# Reshaping a nanobody against MobC

The target is the mobilization protein MobC from Brucellaceae.

Target sequence: MPAQGHRKPVHSRRDKQMTFWVTAAERDRIRENAERAGVSPSAFVRGLALGKPMTAKPQGEAKELLRQLNRIGNNLQQLQRHAHMIGPSVFECLTHVYARVDAALAQWATGAVSIVLAPELITRLAHAGAVVNQLAHQANSRKPVTESDLLCALHDLTEKLLPVMR

Starting nanobody, numbered sequentially along the chain: EVQLQASGGGLVQAGGSLRLSCAASRSFSNVLGMGWYRQAPGKQRELVASIDTGGNTAYPDSVKGRFAISRDNAENTVYLQMNSLKPEDTAVYYCNTIFLSFESFWGQGTQVTVSS

In silico complex, binder last:
Amino acid sequence: MPAQGHRKPVHSRRDKQMTFWVTAAERDRIRENAERAGVSPSAFVRGLALGKPMTAKPQGEAKELLRQLNRIGNNLQQLQRHAHMIGPSVFECLTHVYARVDAALAQWATGAVSIVLAPELITRLAHAGAVVNQLAHQANSRKPVTESDLLCALHDLTEKLLPVMR
Amino acid sequence: EVQLQASGGGLVQAGGSLRLSCAASRSFSNVLGMGWYRQAPGKQRELVASIDTGGNTAYPDSVKGRFAISRDNAENTVYLQMNSLKPEDTAVYYCNTIFLSFESFWGQGTQVTVSS
Repeated sequence: MPAQGHRKPVHSRRDKQMTFWVTAAERDRIRENAERAGVSPSAFVRGLALGKPMTAKPQGEAKELLRQLNRIGNNLQQLQRHAHMIGPSVFECLTHVYARVDAALAQWATGAVSIVLAPELITRLAHAGAVVNQLAHQANSRKPVTESDLLCALHDLTEKLLPVMR
Repeated sequence: EVQLQASGGGLVQAGGSLRLSCAASRSFSNVLGMGWYRQAPGKQRELVASIDTGGNTAYPDSVKGRFAISRDNAENTVYLQMNSLKPEDTAVYYCNTIFLSFESFWGQGTQVTVSS
């Protein structure tokens, strides 16, 4: 890699060729991996060689999981802003769960996770997330949110998060 | 590794009481939650009681006022007192502990059967 020597033109052309030999099995594997990442084989190899993360396109269940994790994260963050309603130990639990949801988002968004998702996992997570969402709405509407309700929601949410985290 | 031993289940008439115990192989420091789930045949497992490190307790509406969770830190044991039992409380009850490290441990189930 040149020492950041590319000038700042409006575009950077790829006009230099590199070649290398592979076995038939290696070629097929590279093509399969590139297809999962949604890019050409040459872009896939170039990206990996330059240290770029090459992620699979979000599909079906993974896309829905990311949507649910984003929703849950947003609602947990809203609950954190209402810290005056909860005691320190439940707030600590809330903070830990939020950090873990954020980590799961990063893992799934980058494609670093290869776990096969059963639709039932996403449905159960969505149900636990709906409870958290209801509590966040109550807090935003200045309605009471008890530590009991929040603890119950956090415990159950965490149990349903575990299968999608490592 | 934490081992959880659940006990205290059995057959009881509607309106009766049972006390479940869950003994842990080590202390309950730094838990996100510990408590009890139940699973009736053909139904999903549901949380019925939770207690955190600070002693805050939580219950879903289906058991509020009837179930009470408590802990004995000296014995590393969590208890579930179940009062005014109904036939719909019939299930296998499991204790669970989730640490702030997100390590989760489950006890073996104990059957609770409430006859009408």

All structures and binding effects here are computed rather than measured, and they may be mistaken.

## Around the target's His155

What does Met34Ser/Asp52Ser do to the starting design, our first parent? The binder's Met34 grazes the target's His155, while its Asp52 hydrogen-bonds to Ser89 and rests against Leu151. The pair is predicted to impair binding. No reliable bound structure emerges. Serine may be too short to reach the target's Ser89, though losing methionine's bulk could also matter.

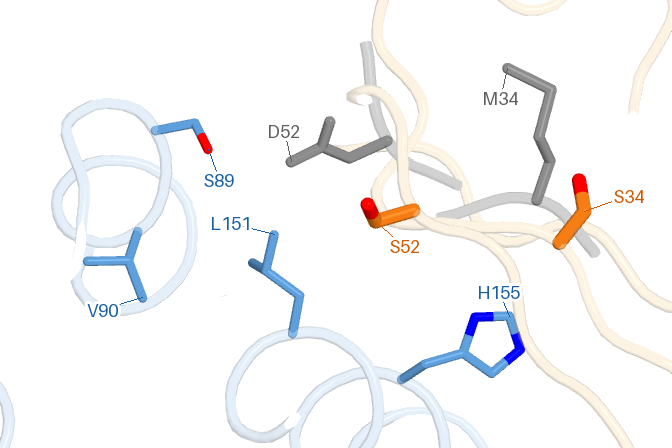
Met34Ser/Asp52Ser near the target's Ser89, Leu151 and His155, with old side chains gray, new ones orange and target residues blue. The close-ups each come from a single predicted structure, whose polar contacts are dashed; the text goes by what most predictions agree on, which may be fewer bonds.

How about Met34Asp/Ser101Val? Besides Met34, this replaces a CDR3 serine that brushes the target's Arg100. It is expected to reduce affinity sharply, leaving the complex uncertain. Position 34 usually points into a nanobody's core, where a small polar or charged residue would be costly, but neither trial changes it alone.

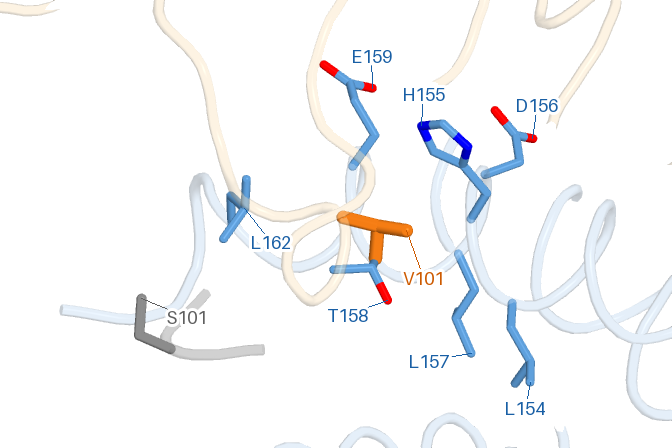
Ser101Val laid onto the parent's pose, near the target's His155, Thr158, Glu159 and Leu162.

Can the binder take Thr57Tyr/Ile98Thr? Its Thr57 makes a backbone hydrogen bond to the target's Ser148, and its Ile98 lies against His155, Thr158 and Glu159. Together they are predicted to impair binding severely. With no dependable model to inspect, one guess is that threonine covers less of the target helix than isoleucine does.

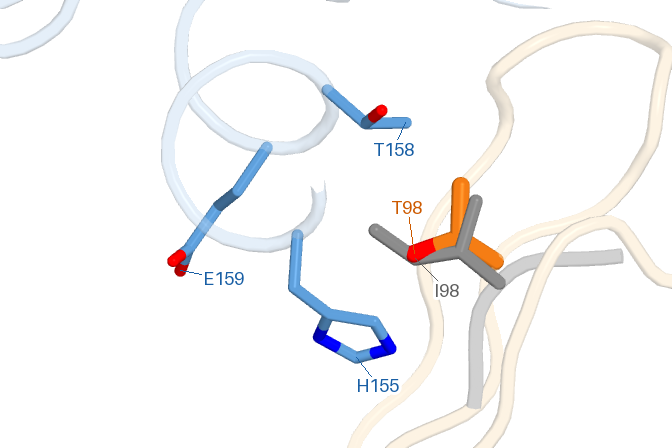
Ile98Thr beside the target's His155, Thr158 and Glu159.

## The binder's loops near the target's His96 and Leu162

What happens with Leu100Arg alone? The binder's Leu100 leans on the target's His96. Arginine here is expected to reduce affinity, and the nanobody finds no settled position. Its broad guanidinium tip may be awkward to fit, which need not mean that positive charge itself is unwelcome.

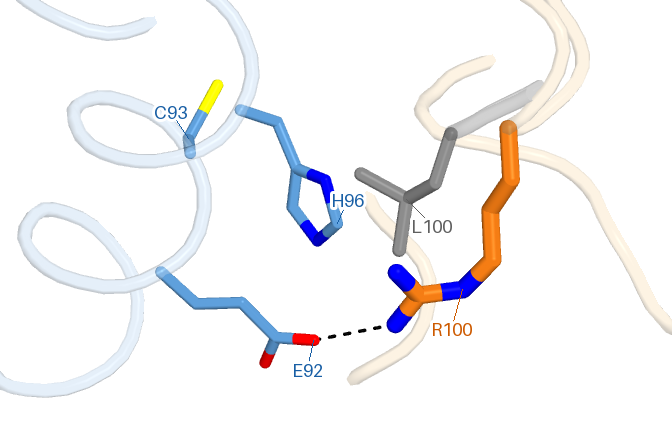
Leu100Arg near the target's Glu92, Cys93 and His96.

And Leu32Phe/Leu100Pro? The binder's Leu32, in CDR1, nestles against the target's Cys93, Val97 and Thr158, close to where Leu100 meets His96. This combination is predicted to impair binding. The docking is unclear: the aromatic ring might crowd its site, or proline might bend CDR3 unfavorably.

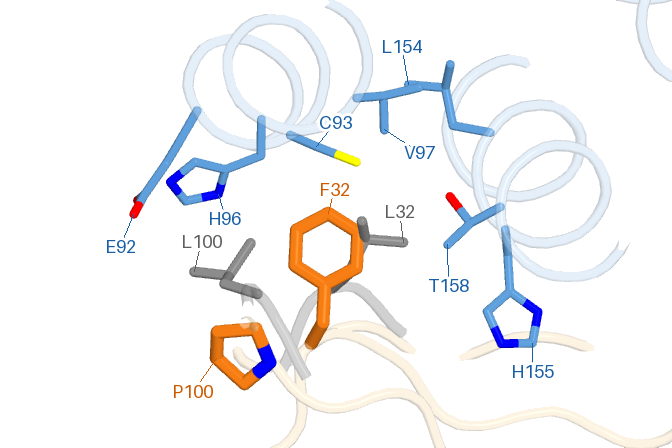
Leu32Phe/Leu100Pro among the target's Cys93, His96, Val97 and Thr158.

Where does Gly54Phe/Leu100Ile lead? The binder's Gly54 just skims the target's Ser89, and Leu100 again starts out against His96. The pair is expected to reduce affinity greatly, with no trustworthy complex. Turns often depend on glycine's flexibility, so phenylalanine may strain CDR2, although isoleucine's different branching could contribute.

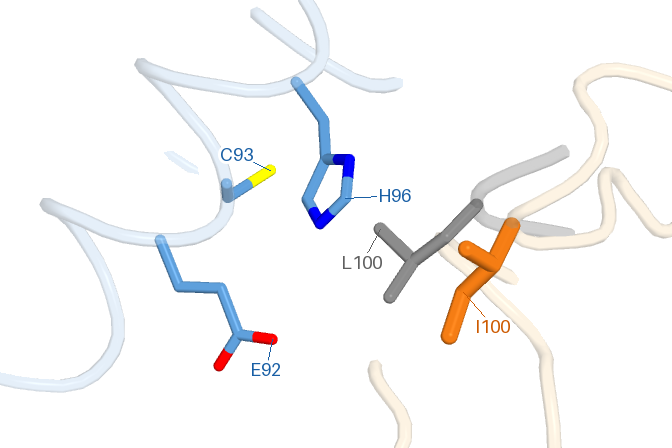
Leu100Ile near the target's Glu92, Cys93 and His96.

What follows from Ser104Tyr? The binder's Ser104 makes only glancing contact with the target's Leu162. This single substitution is predicted to impair binding badly, and no convincing arrangement results. So light a contact does not explain the loss; perhaps the large ring lacks room or disturbs CDR3.

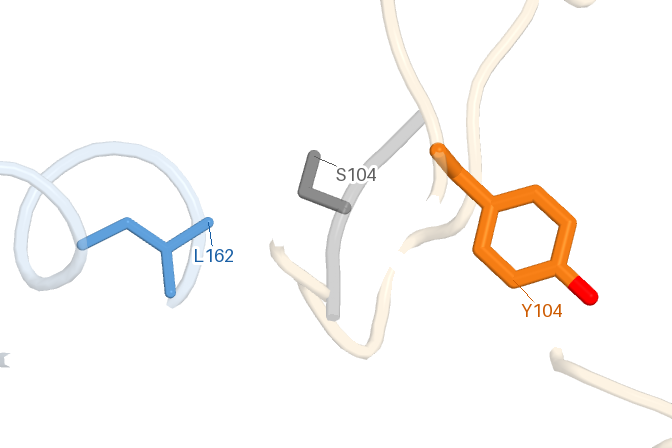
Ser104Tyr laid onto the parent's pose, beside the target's Leu162.

What if bulk shifts between loops, with Leu32Trp/Phe102Ala? The binder's Leu32 touches the target's Cys93, Val97 and Thr158, while its Phe102 spreads across His96, Val97, Arg100, Thr158 and Leu162. The shift is expected to reduce affinity steeply. The bound structure is again unresolved. Tryptophan may be too large at 32, as phenylalanine may have been, and alanine's share cannot be separated out.

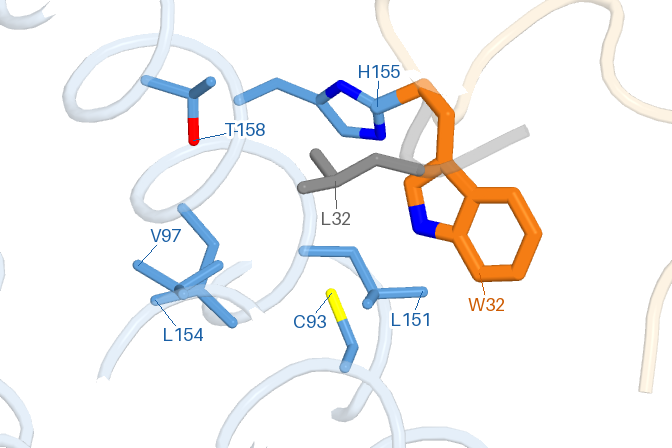
Leu32Trp near the target's Cys93, Val97, Leu154 and Thr158.

## CDR2 and its neighboring loops

How much difference does one methyl group make, in Ala58Gly? The binder's Ala58 presses against the target's Ser148, Leu151 and Cys152. Removing the methyl is predicted to improve binding greatly, and this design becomes the parent. Gly58 only brushes those residues, while the binder's Ser50 gains contact with Leu151. Alanine probably acted as a small wedge, so glycine may let CDR2 settle more comfortably against the helix.

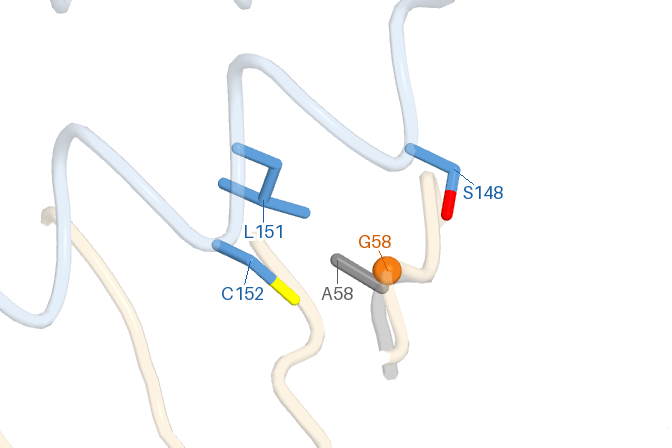
Ala58Gly facing the target's Ser148, Leu151 and Cys152.

How does the new parent respond to Gly33Ser/Gly58Asn? The binder's Gly33 lightly touches the target's His155, and Gly58 sits by Ser148, Leu151 and Cys152. Adding these side chains is expected to reduce affinity markedly, and no firm binding mode remains. If alanine was already cramped at 58, asparagine is the likelier cause, though Ser33 is not tested separately.

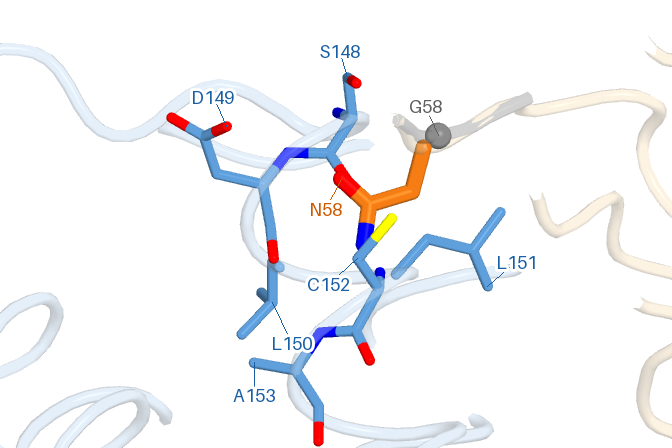
Gly58Asn laid onto the parent's pose, near the target's Ser148, Leu151 and Cys152.

What comes of Asp52Asn/Leu100Lys? The binder's Asp52 bonds to the target's Ser89 and touches Leu151, and its Leu100 rests on His96. The pair is expected to enhance affinity, so both substitutions join Gly58 in the parent. Asn52 preserves aspartate's contacts without its charge. Lys100 still lies along His96, adding a backbone hydrogen bond to it and a salt bridge to the target's Glu92.

Elsewhere, the binder's Asn56 bonds to Glu147 and its Leu32 reaches His96, while Phe102 leaves Val97 and Leu162. Lysine's slender chain may fit where arginine did not, but the gain could equally come from Asn52.

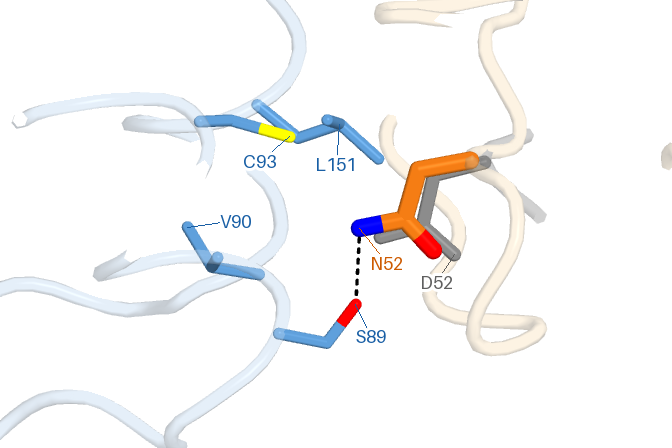
Asp52Asn near the target's Ser89, Val90, Cys93 and Leu151.

## Across the target's helical face

What is the effect of Leu32Ser/Ile98Leu? In this parent, the binder's Leu32 contacts the target's His96, and its Ile98 contacts His155, Thr158 and Glu159. The pair is predicted to impair binding heavily. Leu98 keeps isoleucine's partners, but Ser32 has no lasting contact with the target. The binder's Asn52 also loses its bond to Ser89, and Ser50 leaves Leu151. New contacts from its Leu47 and Phe102 apparently do not compensate. Losing the hydrophobic support at 32 is a plausible cause, though leucine's shape at 98 could also shift the fit.

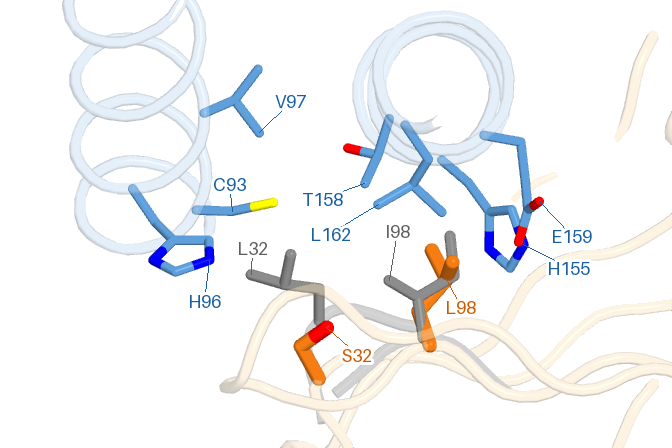
Leu32Ser/Ile98Leu near the target's Cys93, His96, His155, Thr158 and Glu159.

How does Ser50Phe/Tyr59Asp fare? The binder's Ser50 hydrogen-bonds to the target's His155 and touches Leu151, while the backbone of its Tyr59 bonds to Ser148. These substitutions are expected to reduce affinity drastically, and they yield no credible complex. Phenylalanine cannot replace serine's hydroxyl bond and may overfill the space. Asp59 could also be repelled by the target's nearby Asp149.

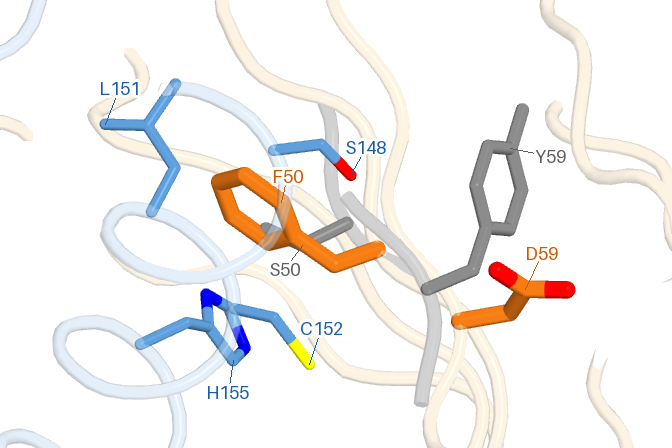
Ser50Phe/Tyr59Asp near the target's Ser148, Leu151, Cys152 and His155.

What about Gly33Ile/Phe102Ser? The binder's Gly33 hardly meets the target's His155, whereas its Phe102 now covers His96, Arg100, Thr158 and Met165. This exchange is predicted to improve binding, and both substitutions are carried forward. Ile33 fits against Leu151 and His155, and Ser102 hydrogen-bonds to Arg100. The binder's Gly54 gains a backbone bond to Ser89, although Ile98 leaves His155 and Ser104 loses a bond to Glu159. Isoleucine may fill a hydrophobic gap while serine suits a polar edge, but their contributions are not isolated.

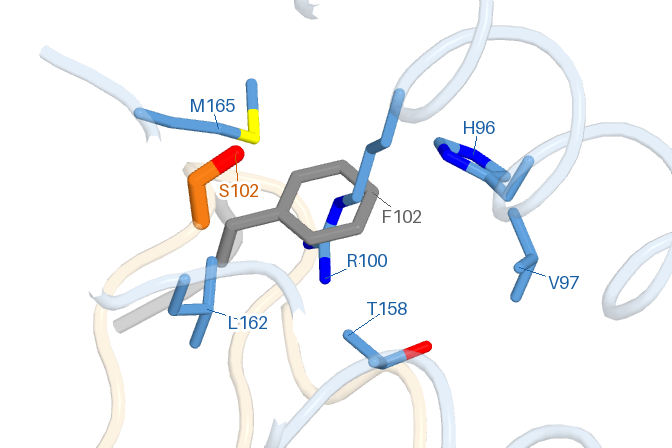
Phe102Ser near the target's His96, Arg100, Thr158 and Met165.

What does a more hydrophobic CDR2 bring, through Ser50Leu/Asn52Ile? The binder's Ser50 and Asn52 hydrogen-bond to the target's His155 and Ser89, respectively, and both touch Leu151. The pair is expected to reduce affinity substantially. Leu50 extends its reach to Cys152, and Ile52 to Val90 and Cys93, but both hydrogen bonds vanish. The binder's Gly54 loses its bond to Ser89, Ile33 leaves Leu151, and Tyr37 switches its bond from Asp156 to His155. Broader packing seems a poor trade for those polar anchors.

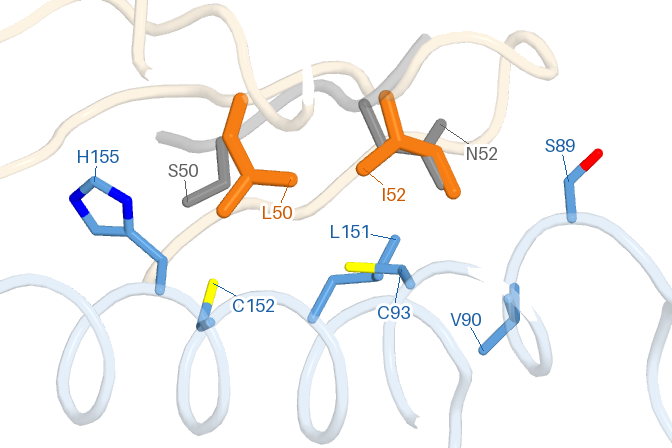
Ser50Leu/Asn52Ile near the target's Ser89, Cys93, Leu151 and His155.

## What MobC asks of a binder

The best design overall carries Gly33Ile/Asp52Asn/Ala58Gly/Leu100Lys/Phe102Ser. It is predicted to bind far better than the starting nanobody, with a confidently modelled interface.

Final sequence: EVQLQASGGGLVQAGGSLRLSCAASRSFSNVLIMGWYRQAPGKQRELVASINTGGNTGYPDSVKGRFAISRDNAENTVYLQMNSLKPEDTAVYYCNTIFKSSESFWGQGTQVTVSS

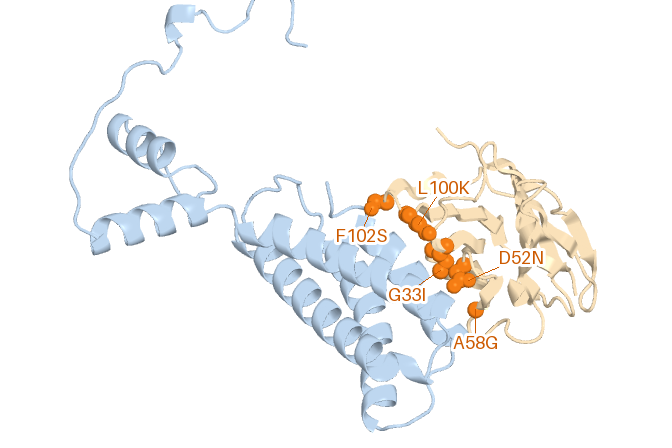
The whole final complex, with the target pale blue, the binder pale orange and side chains that differ from the start as orange spheres.

The predictions favor a close fit along the target helix running from Ser148 to Glu159. Glycine at binder position 58 is the only gain traced to a single substitution. Nearby, the binder's Ile33, Leu47 and Ile98 supply aliphatic packing, and Trp106 lies against Glu159. Its Ser50 and Asn96 hydrogen-bond to the target's His155, Tyr37 bonds to Asp156, and Lys64 pairs with Asp149.

On the neighboring helix, the predictions favor polar partners for the target's Ser89, supplied by the binder's Asn52, Asn56 and Gly54 backbone, and a medium-sized hydrophobic residue, Leu32, against Cys93 and His96. Serine at binder position 102 can engage Arg100. Lysine at binder position 100 stays against His96, although its salt bridge to Glu92 is absent from the final model.

The predictions argue against side chains at binder position 58, tyrosine at 104 and arginine at 100. With less certainty, because these substitutions came in pairs, they also disfavor aromatics or serine at 32, small polar residues at 34, and hydrophobic replacements for the hydrogen-bonding residues at 50 and 52.